# Learning a helical surface one mutation at a time: a nanobody against a four helix bundle protein

The target is a four helix bundle protein from Gemmatimonadota. Both sequences are numbered sequentially from their first residue.

Target sequence: MSAFERLDAWKVCHELVLALHRFIKSLPDSQQDDALICDVMRAAILATAKIARGSGTHHRRMFQRCVDLAAGQLGELGYHLMMAREFGVLPPEKWKEFDALRGRAVFYTFKLYISLGVSPDAGTSPDTEGEGVRDP

Starting nanobody sequence: QVQLVESGGGLVQPGGSLRLSCAASRSISSFAYWGWYRQAPGKERESVASHSSEGYIYYADSVKGRFTISRDNAKNTVYLQMNSLKPEDTAVYYCTTLLKGRREVSWGQGTQVTVSS

Backbone model:
Amino acid sequence: MSAFERLDAWKVCHELVLALHRFIKSLPDSQQDDALICDVMRAAILATAKIARGSGTHHRRMFQRCVDLAAGQLGELGYHLMMAREFGVLPPEKWKEFDALRGRAVFYTFKLYISLGVSPDAGTSPDTEGEGVRDP
Amino acid sequence: QVQLVESGGGLVQPGGSLRLSCAASRSISSFAYWGWYRQAPGKERESVASHSSEGYIYYADSVKGRFTISRDNAKNTVYLQMNSLKPEDTAVYYCTTLLKGRREVSWGQGTQVTVSS
């Protein structure tokens, strides 16, 4: 079991990805490649992947930075879900379900961010890039 | 800069109760997240209870049903009601907040809670 699989933030994001996937697979084949649907799915996966990437670093500050980027992807997902609803691709009941899961994911992402405990002034890392680690 | 001042800690017998307070230098509406962490001697700081501006609430399994997080927006104060206290709850309790939009985390100085017979 990978380290990220123990994180509540990852678990909630992963649950959201699976719920979205099940919904998308229930659509007619021609709608599964809809640009609005693809934007929704990509944003959800990227948020989940950012948390997993962060958990794989040896640097607590870089982990926290990846978690912050995941929060950003969850904000972007909120926009994509809104557009999918507005253009009639996402039924209102499904929008409510997915937006609730997104909000819970945001909450646990913030909790993880705080738990990593790095302030701008405390425990400052050297101002050098880590080997094999890139910011997205 | 956000300033957080905890109060309400002390010595209490097992089974007793305490209410911790955390006064903030900013309106509670400016925070995306606030909560309580604790650190026992020789242990890592751990999340105890937290609340978000959107209404989500978290409690650690070890405190569920015994602790309650709350707030008073008019007083810019966050509370932790601790009931049925156990020796395992002995720790320094810290208030923390996350400022909206800036990801700025602030911590209080901590307040000691000691549960012993």

Every structure and every verdict on binding below comes from computation; nothing here has been measured at the bench.

## Y33M and Y58F

Does pairing Y33M in CDR1 with Y58F in CDR2 reduce the binder's affinity for the target? No, it is predicted to raise it, so this mutant becomes the new baseline. In the starting design, Y33 rests among the target's F107, F110, K111 and I114, and M33 keeps all four neighbors. F58 likewise keeps Y58's contacts with the target's F107 and K111. Nearby, the binder's S50 now touches F107, while Y37 loses a hydrogen bond to the target's S115. Both mutations remove a hydroxyl from a largely greasy patch, which may help, but the two are not separated here.

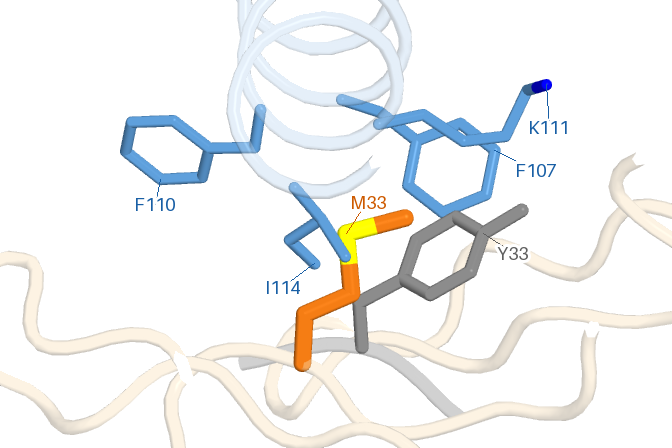
Y33M, with the old side chain in gray, the new one in orange and the target's F107, F110, K111 and I114 in blue. The close-ups each come from a single predicted structure, whose polar contacts are dashed; some don't hold up in repeat predictions, and the text doesn't count them.

## M33Y and V105F

I was wondering whether you might tell me if changing M33 back to tyrosine, together with V105F in CDR3, makes this binder a weaker binder of the target. Yes, a far weaker one by prediction, and the baseline stays. M33 touches the target's F107, F110, K111 and I114, and V105 sits against Y113 and I114. The mutant gives no reliable placement on the target, so there are no new contacts to compare. Y33 is already present in the starting design, which turns suspicion toward the much larger side chain at 105, but this pair cannot settle it.

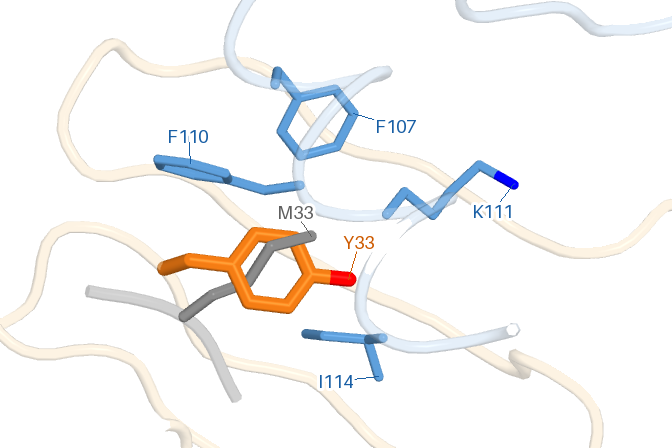
M33Y, with the target's F107, F110, K111 and I114.

## Y56D and L98V

Is it true that Y56D in CDR2 plus L98V in CDR3 would leave binding to the target unaffected? No, binding is predicted to drop sharply, and the baseline is kept. Y56 lies against the target's G103, R104 and F107 and hydrogen-bonds to the backbone of R104. L98 fills a greasy spot by F110, Y113 and I114. Once again the model cannot place the mutant with confidence. Both replacements are smaller than the side chains they remove, so lost packing is a plausible reason, though neither mutation can be blamed alone.

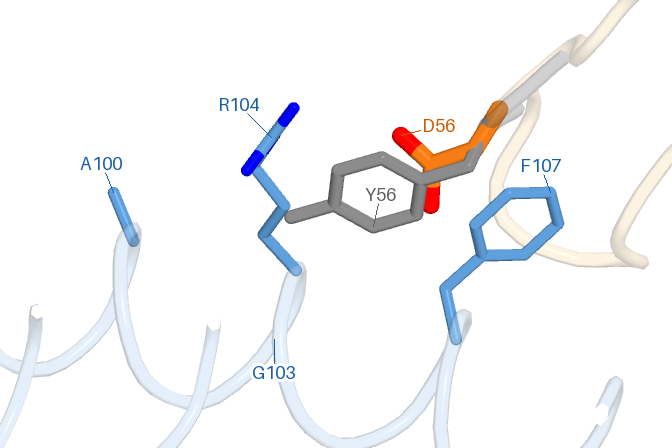
Y56D laid onto the earlier design's pose, with the target's A100, G103, R104 and F107.

## I57F

Does I57F, in CDR2, make the binder–target association less stable? No, the predicted stability is about the same, and the baseline does not change. I57 only grazes the target's F107, and F57 does no more. A larger, aromatic side chain probably matters little where there is so little contact to build on.

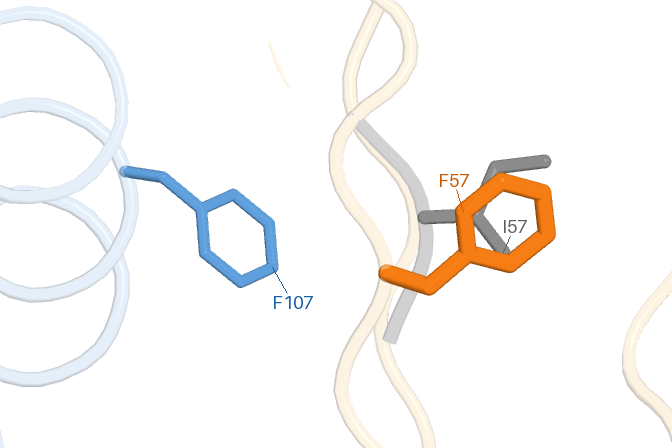
I57F, with the target's F107.

## S52G

Suppose someone swapped in S52G, also in CDR2. Would that be an upgrade for binding? Yes, a predicted upgrade, and G52 joins the baseline. This one is a puzzle: S52 sits against the target's F107, while G52, with no side chain to offer, hardly reaches it. Y37 does recover its hydrogen bond to the target's S115, but the first mutant improves while losing that same bond. The contacts therefore don't really explain the gain.

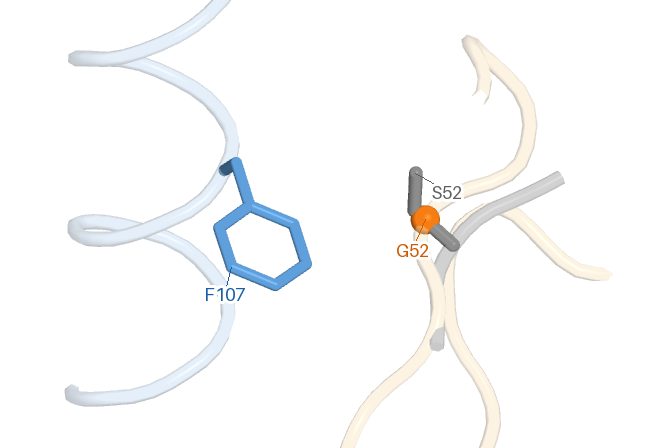
S52G, with the target's F107.

## A32T, L98M and R103K

Does combining A32T in CDR1 with L98M and R103K in CDR3 reduce the binder's affinity for the target? Yes, it is predicted to reduce it, and the baseline stands. Yet most contacts survive. T32 still touches the target's F110, as A32 does, and M98 keeps L98's neighbors F110, Y113 and I114. K103, positively charged like R103, holds the salt bridge to the target's D68 and stays close to F110 and Y113. What disappears is a hydrogen bond from residue 103's backbone to Y113, along with Y37's bond to S115. Those losses may contribute, but with three mutations at once the cause stays open.

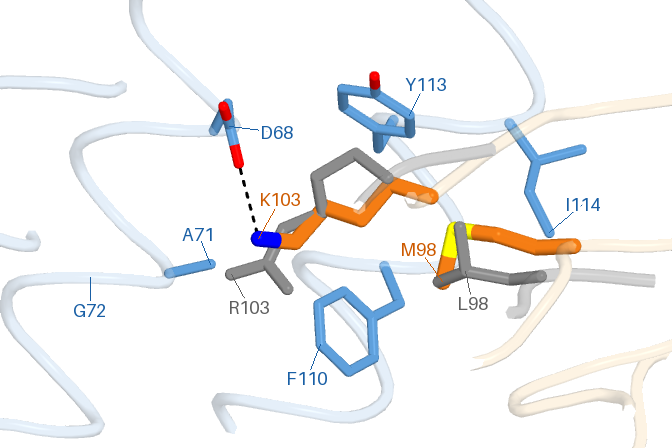
R103K and L98M, with the target's D68, A71, G72, F110, Y113 and I114.

## S50M, Y56E and F58I

I was wondering whether you might tell me if the CDR2 trio S50M, Y56E and F58I makes this binder a weaker binder of the target. Not weaker, just equivalent by prediction, so the baseline is unchanged. S50 touches the target's F107, whereas M50 reaches K111 instead. Y56 hydrogen-bonds to the backbone of A100 and R104 and lies against G103, R104 and F107; E56 keeps only F107 but forms a salt bridge with R104. I58 retains F58's neighbors F107, Y108 and K111. The new pairing of opposite charges may offset what the tyrosine gives up.

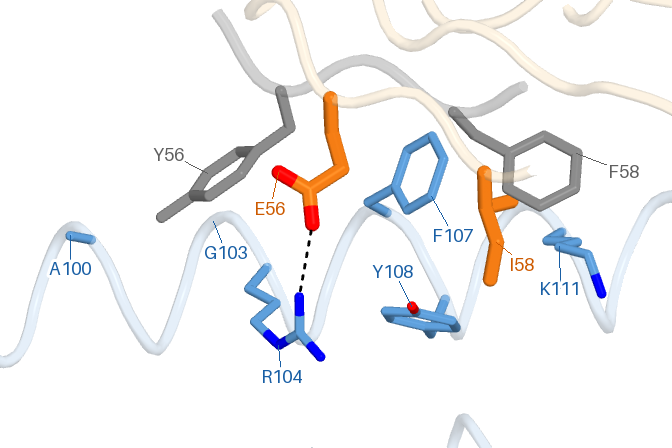
Y56E and F58I, with the target's A100, G103, R104, F107, Y108 and K111.

## S50T and F58Y

Is it true that S50T with F58Y would leave binding to the target unaffected? Yes, essentially unaffected, the model predicts, and neither mutation is carried forward. T50 keeps S50's contact with the target's F107 and adds K111. Y58 keeps F58's three neighbors, F107, Y108 and K111. Phenylalanine and tyrosine are similar in size and both aromatic, and the added hydroxyl finds no hydrogen bond here, which fits a small effect.

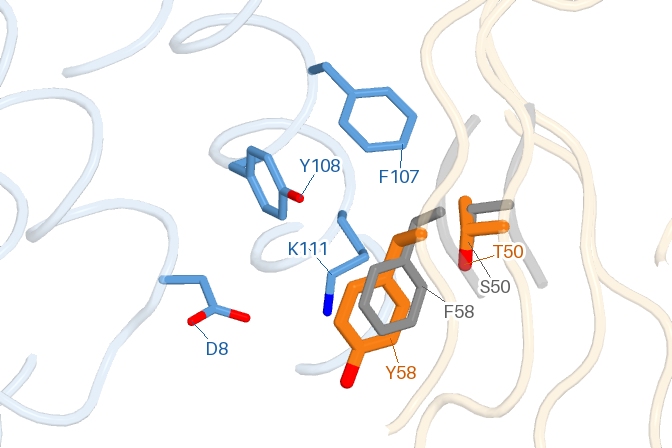
F58Y and S50T, with the target's D8, F107, Y108 and K111.

## S50T, G52I and L98I

Does the trio S50T, G52I and L98I make the binder–target association less stable? No, the association is predicted to become more stable, and all three mutations enter the baseline. The binder also settles differently on the target. T50 stays by F107, as S50 does. G52 hardly reaches F107, but I52 nestles among G103, V106 and F110. I98 keeps L98's contacts with F110 and I114 and gives up Y113.

Elsewhere, the binder's E54 forms a salt bridge with the target's R102, and Y56 hydrogen-bonds to both the side chain and the backbone of D99. In exchange, M33 leaves F107 and K111, and Y37 again loses its bond to S115. A greasy side chain where glycine has none is a likely contributor, but the trio is not separated.

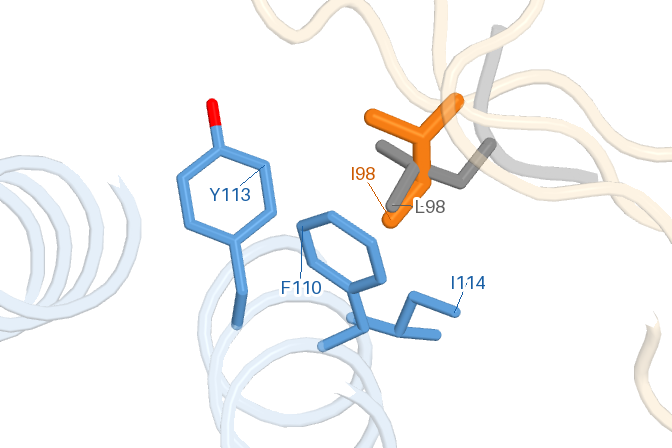
L98I, with the target's F110, Y113 and I114.

## I52L, Y56F and F58Y

Suppose someone swapped in I52L, Y56F and F58Y, all in CDR2. Would that be an upgrade for binding? No, more of a wash by prediction, and the baseline holds. L52 keeps I52's neighbors: the target's G103, V106 and F110. F56 still lies against D99, A100 and G103 but loses Y56's hydrogen bonds to D99. Y58 stays beside G103, R104 and F107, as F58 does, and gains hydrogen bonds to the backbone of G103 and R104. One hydroxyl leaves and another arrives, so the two effects may roughly cancel.

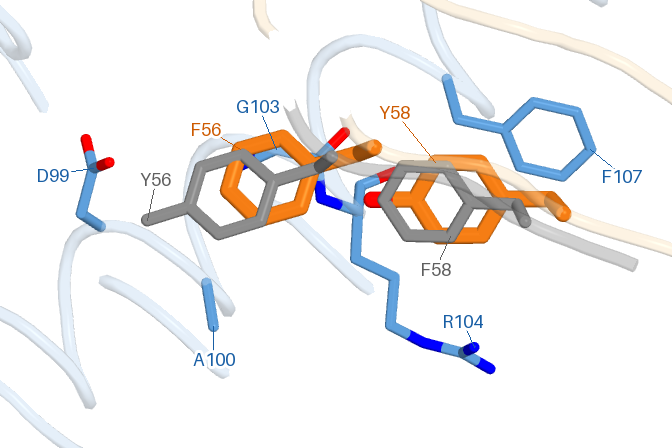
F58Y and Y56F, with the target's D99, A100, G103, R104 and F107.

## T96R and I98L

Does T96R with I98L, both in CDR3, reduce the binder's affinity for the target? Yes, it is predicted to reduce it severely, and the baseline remains. T96 just brushes the target's I114, while I98 sits against F110 and I114. The mutant has no trustworthy placement, so its contacts can't be read. A long, charged arginine beside a greasy isoleucine is a reasonable suspect, since L98 is part of earlier baselines, but the pair leaves this unproven.

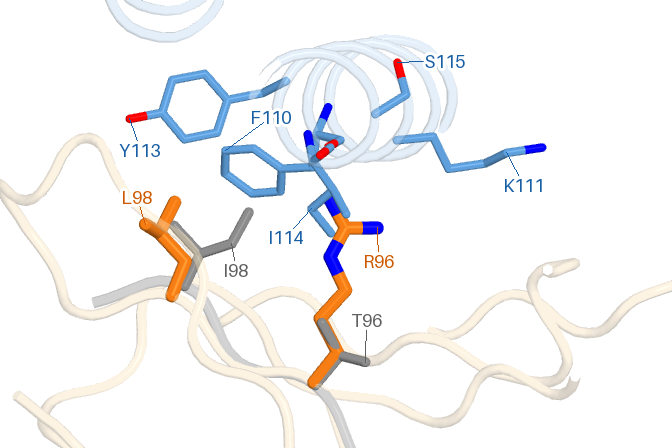
I98L and T96R laid onto the earlier design's pose, with the target's F110, K111, Y113, I114 and S115.

## I52L and I57T

I was wondering whether you might tell me if I52L plus I57T makes this binder a weaker binder of the target. Not weaker; stronger, in fact, by prediction, and both mutations join the baseline. L52 holds the same place as I52, among the target's G103, V106 and F110. Neither I57 nor T57 has a lasting contact with the target. The binder's R103 shifts slightly, touching A71 rather than packing beside D68. Polar threonine may simply suit an unengaged position better than greasy isoleucine, but the contacts alone don't account for the gain.

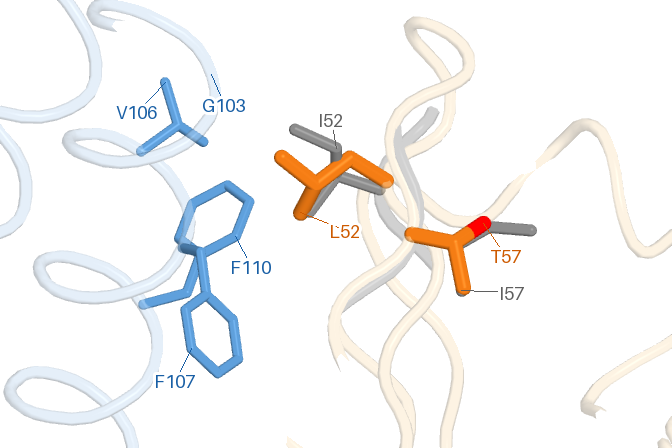
I52L and I57T, with the target's G103, V106, F107 and F110.

## L52S

Is it true that L52S would leave binding to the target unaffected? No, binding is predicted to drop heavily, and L52 stays in the baseline. This mutation stands alone, so the loss belongs to it. L52 fills the space by the target's G103, V106 and F110; S52 touches only F107, and the binder moves on the surface. E54 loses its salt bridge with R102, Y56 its hydrogen bond to the backbone of D99, and S47 its contact with K111. M33 regains F107 and K111, and Y37 bonds to the backbone of K111, evidently without making up the difference. Serine is probably too small and too polar to replace leucine here.

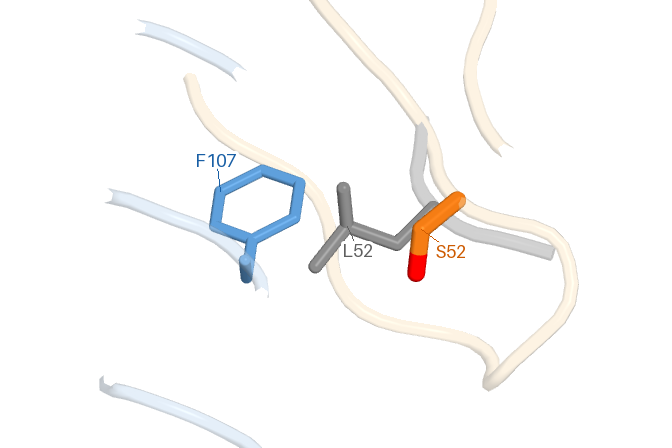
L52S, with the old binder laid onto the new pose and the target's F107 shown.

## L52Y

Does L52Y make the binder–target association less stable? Yes, much less stable by prediction, and the baseline keeps its leucine. Y52 does find greasy company, in the target's V106, F107 and F110, but gives up G103, and the binder shifts again. T50 loses F107, S47 loses K111, and Y56 loses a hydrogen bond to the backbone of A100. New backbone hydrogen bonds, from E54 to R134 and from G55 to D135, don't rescue it. Tyrosine is probably too bulky for the place leucine fills.

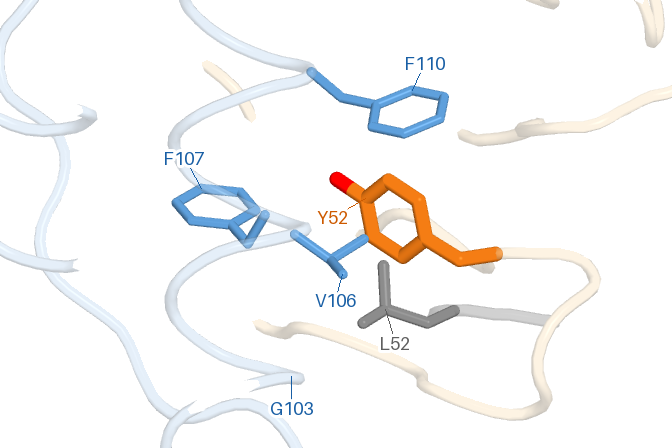
L52Y, with the target's G103, V106, F107 and F110.

## T50S and I98L

Suppose someone swapped in T50S and I98L. Would that be an upgrade for binding? No, a predicted downgrade, and the baseline stays put. S50 still touches the target's F107, as T50 does. L98 keeps F110 but trades I114 for Y113. The binder shifts: Y37 loses I114, L52 loses G103, and Y56 loses its hydrogen bond to the backbone of D99. M33 gains F107, and E44 gains T124 and S125. The lost contacts around L52 and Y56 may explain the decline, but not which mutation starts it.

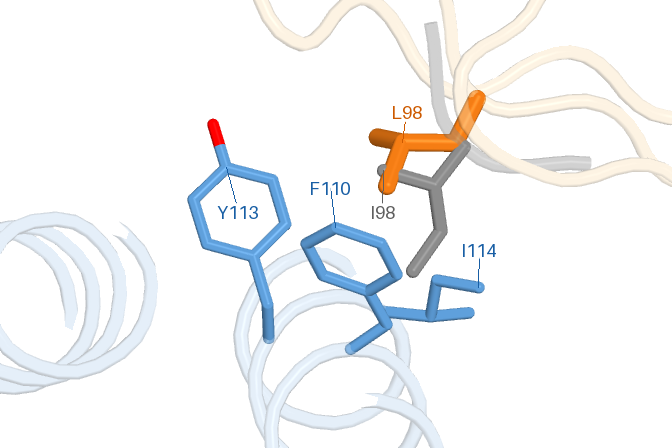
I98L, with the target's F110, Y113 and I114.

## T50S, L52S and F58Y

Does the CDR2 trio T50S, L52S and F58Y reduce the binder's affinity for the target? Yes, it is predicted to reduce it greatly, and the baseline is retained. S50 stays by the target's F107, but S52 reaches only F107, abandoning G103, V106 and F110. Y58 meets F107, Y108 and K111, where F58 meets G103, R104 and F107. E54's salt bridge with R102 and Y56's bond to the backbone of D99 vanish, while M33 regains F107 and K111 and Y37 bonds to S115. L52S alone is predicted to do comparable harm, so it may account for most of this.

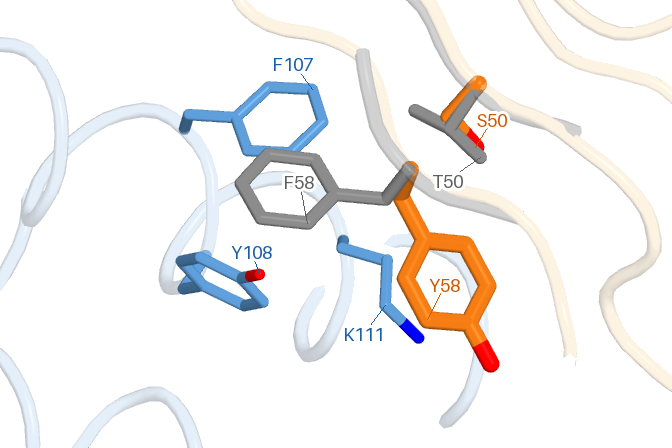
F58Y and T50S, with the old binder laid onto the new pose and the target's F107, Y108 and K111 shown.

## The overall best

The best design is the baseline set by I52L and I57T, predicted to bind far better than the starting nanobody. It carries M33, T50, L52, T57, F58 and I98.

Final nanobody sequence: QVQLVESGGGLVQPGGSLRLSCAASRSISSFAMWGWYRQAPGKERESVATHLSEGYTFYADSVKGRFTISRDNAKNTVYLQMNSLKPEDTAVYYCTTILKGRREVSWGQGTQVTVSS

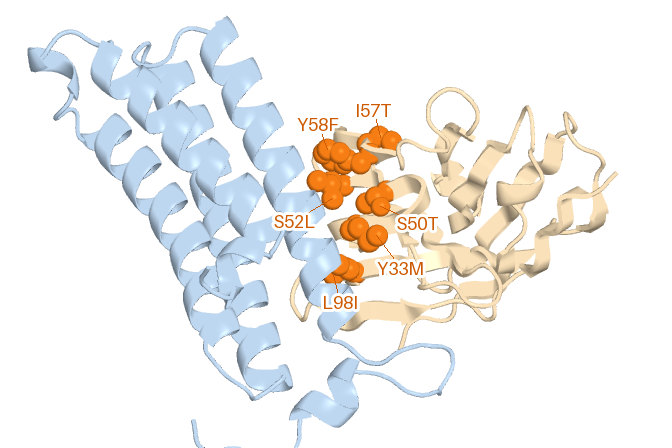
The whole final complex, with the target in pale blue, the binder in pale orange and the side chains that differ from the start as orange spheres.

## What this target wants from a binder

The predictions favor a greasy center with polar and charged contacts around it. Position 52 gives the clearest lesson: a mid-sized greasy side chain, leucine or isoleucine, suits the target's G103, V106 and F110. Serine and tyrosine, each tested alone against leucine, are both strongly disfavored.

Other greasy positions support that center. M33 and I98 both meet the target's F110 and I114, and V105 meets Y113 and I114. Their evidence is softer, because mutations there always come in company. Still, valine and methionine at 98, and phenylalanine at 105, appear only in mutants that lose ground.

Around this center, charge and polarity matter. R103 faces the target's D68, and a positive charge fits there, although lysine appears in a weaker trio. E54 pairs with R102 and is never mutated. Y56 combines aromatic packing with hydrogen bonds to D99 and A100; phenylalanine and glutamate are tolerated alongside other changes, while aspartate appears in a failed pair.

Some positions look forgiving. Phenylalanine, tyrosine and isoleucine at 58 all occur in mutants that hold level, as do serine, threonine and methionine at 50. Position 57 hardly engages the target, so it offers little to build on. The predictions advise against a small polar or bulky aromatic side chain at 52, and suggest caution with arginine at 96 or extra bulk at 105.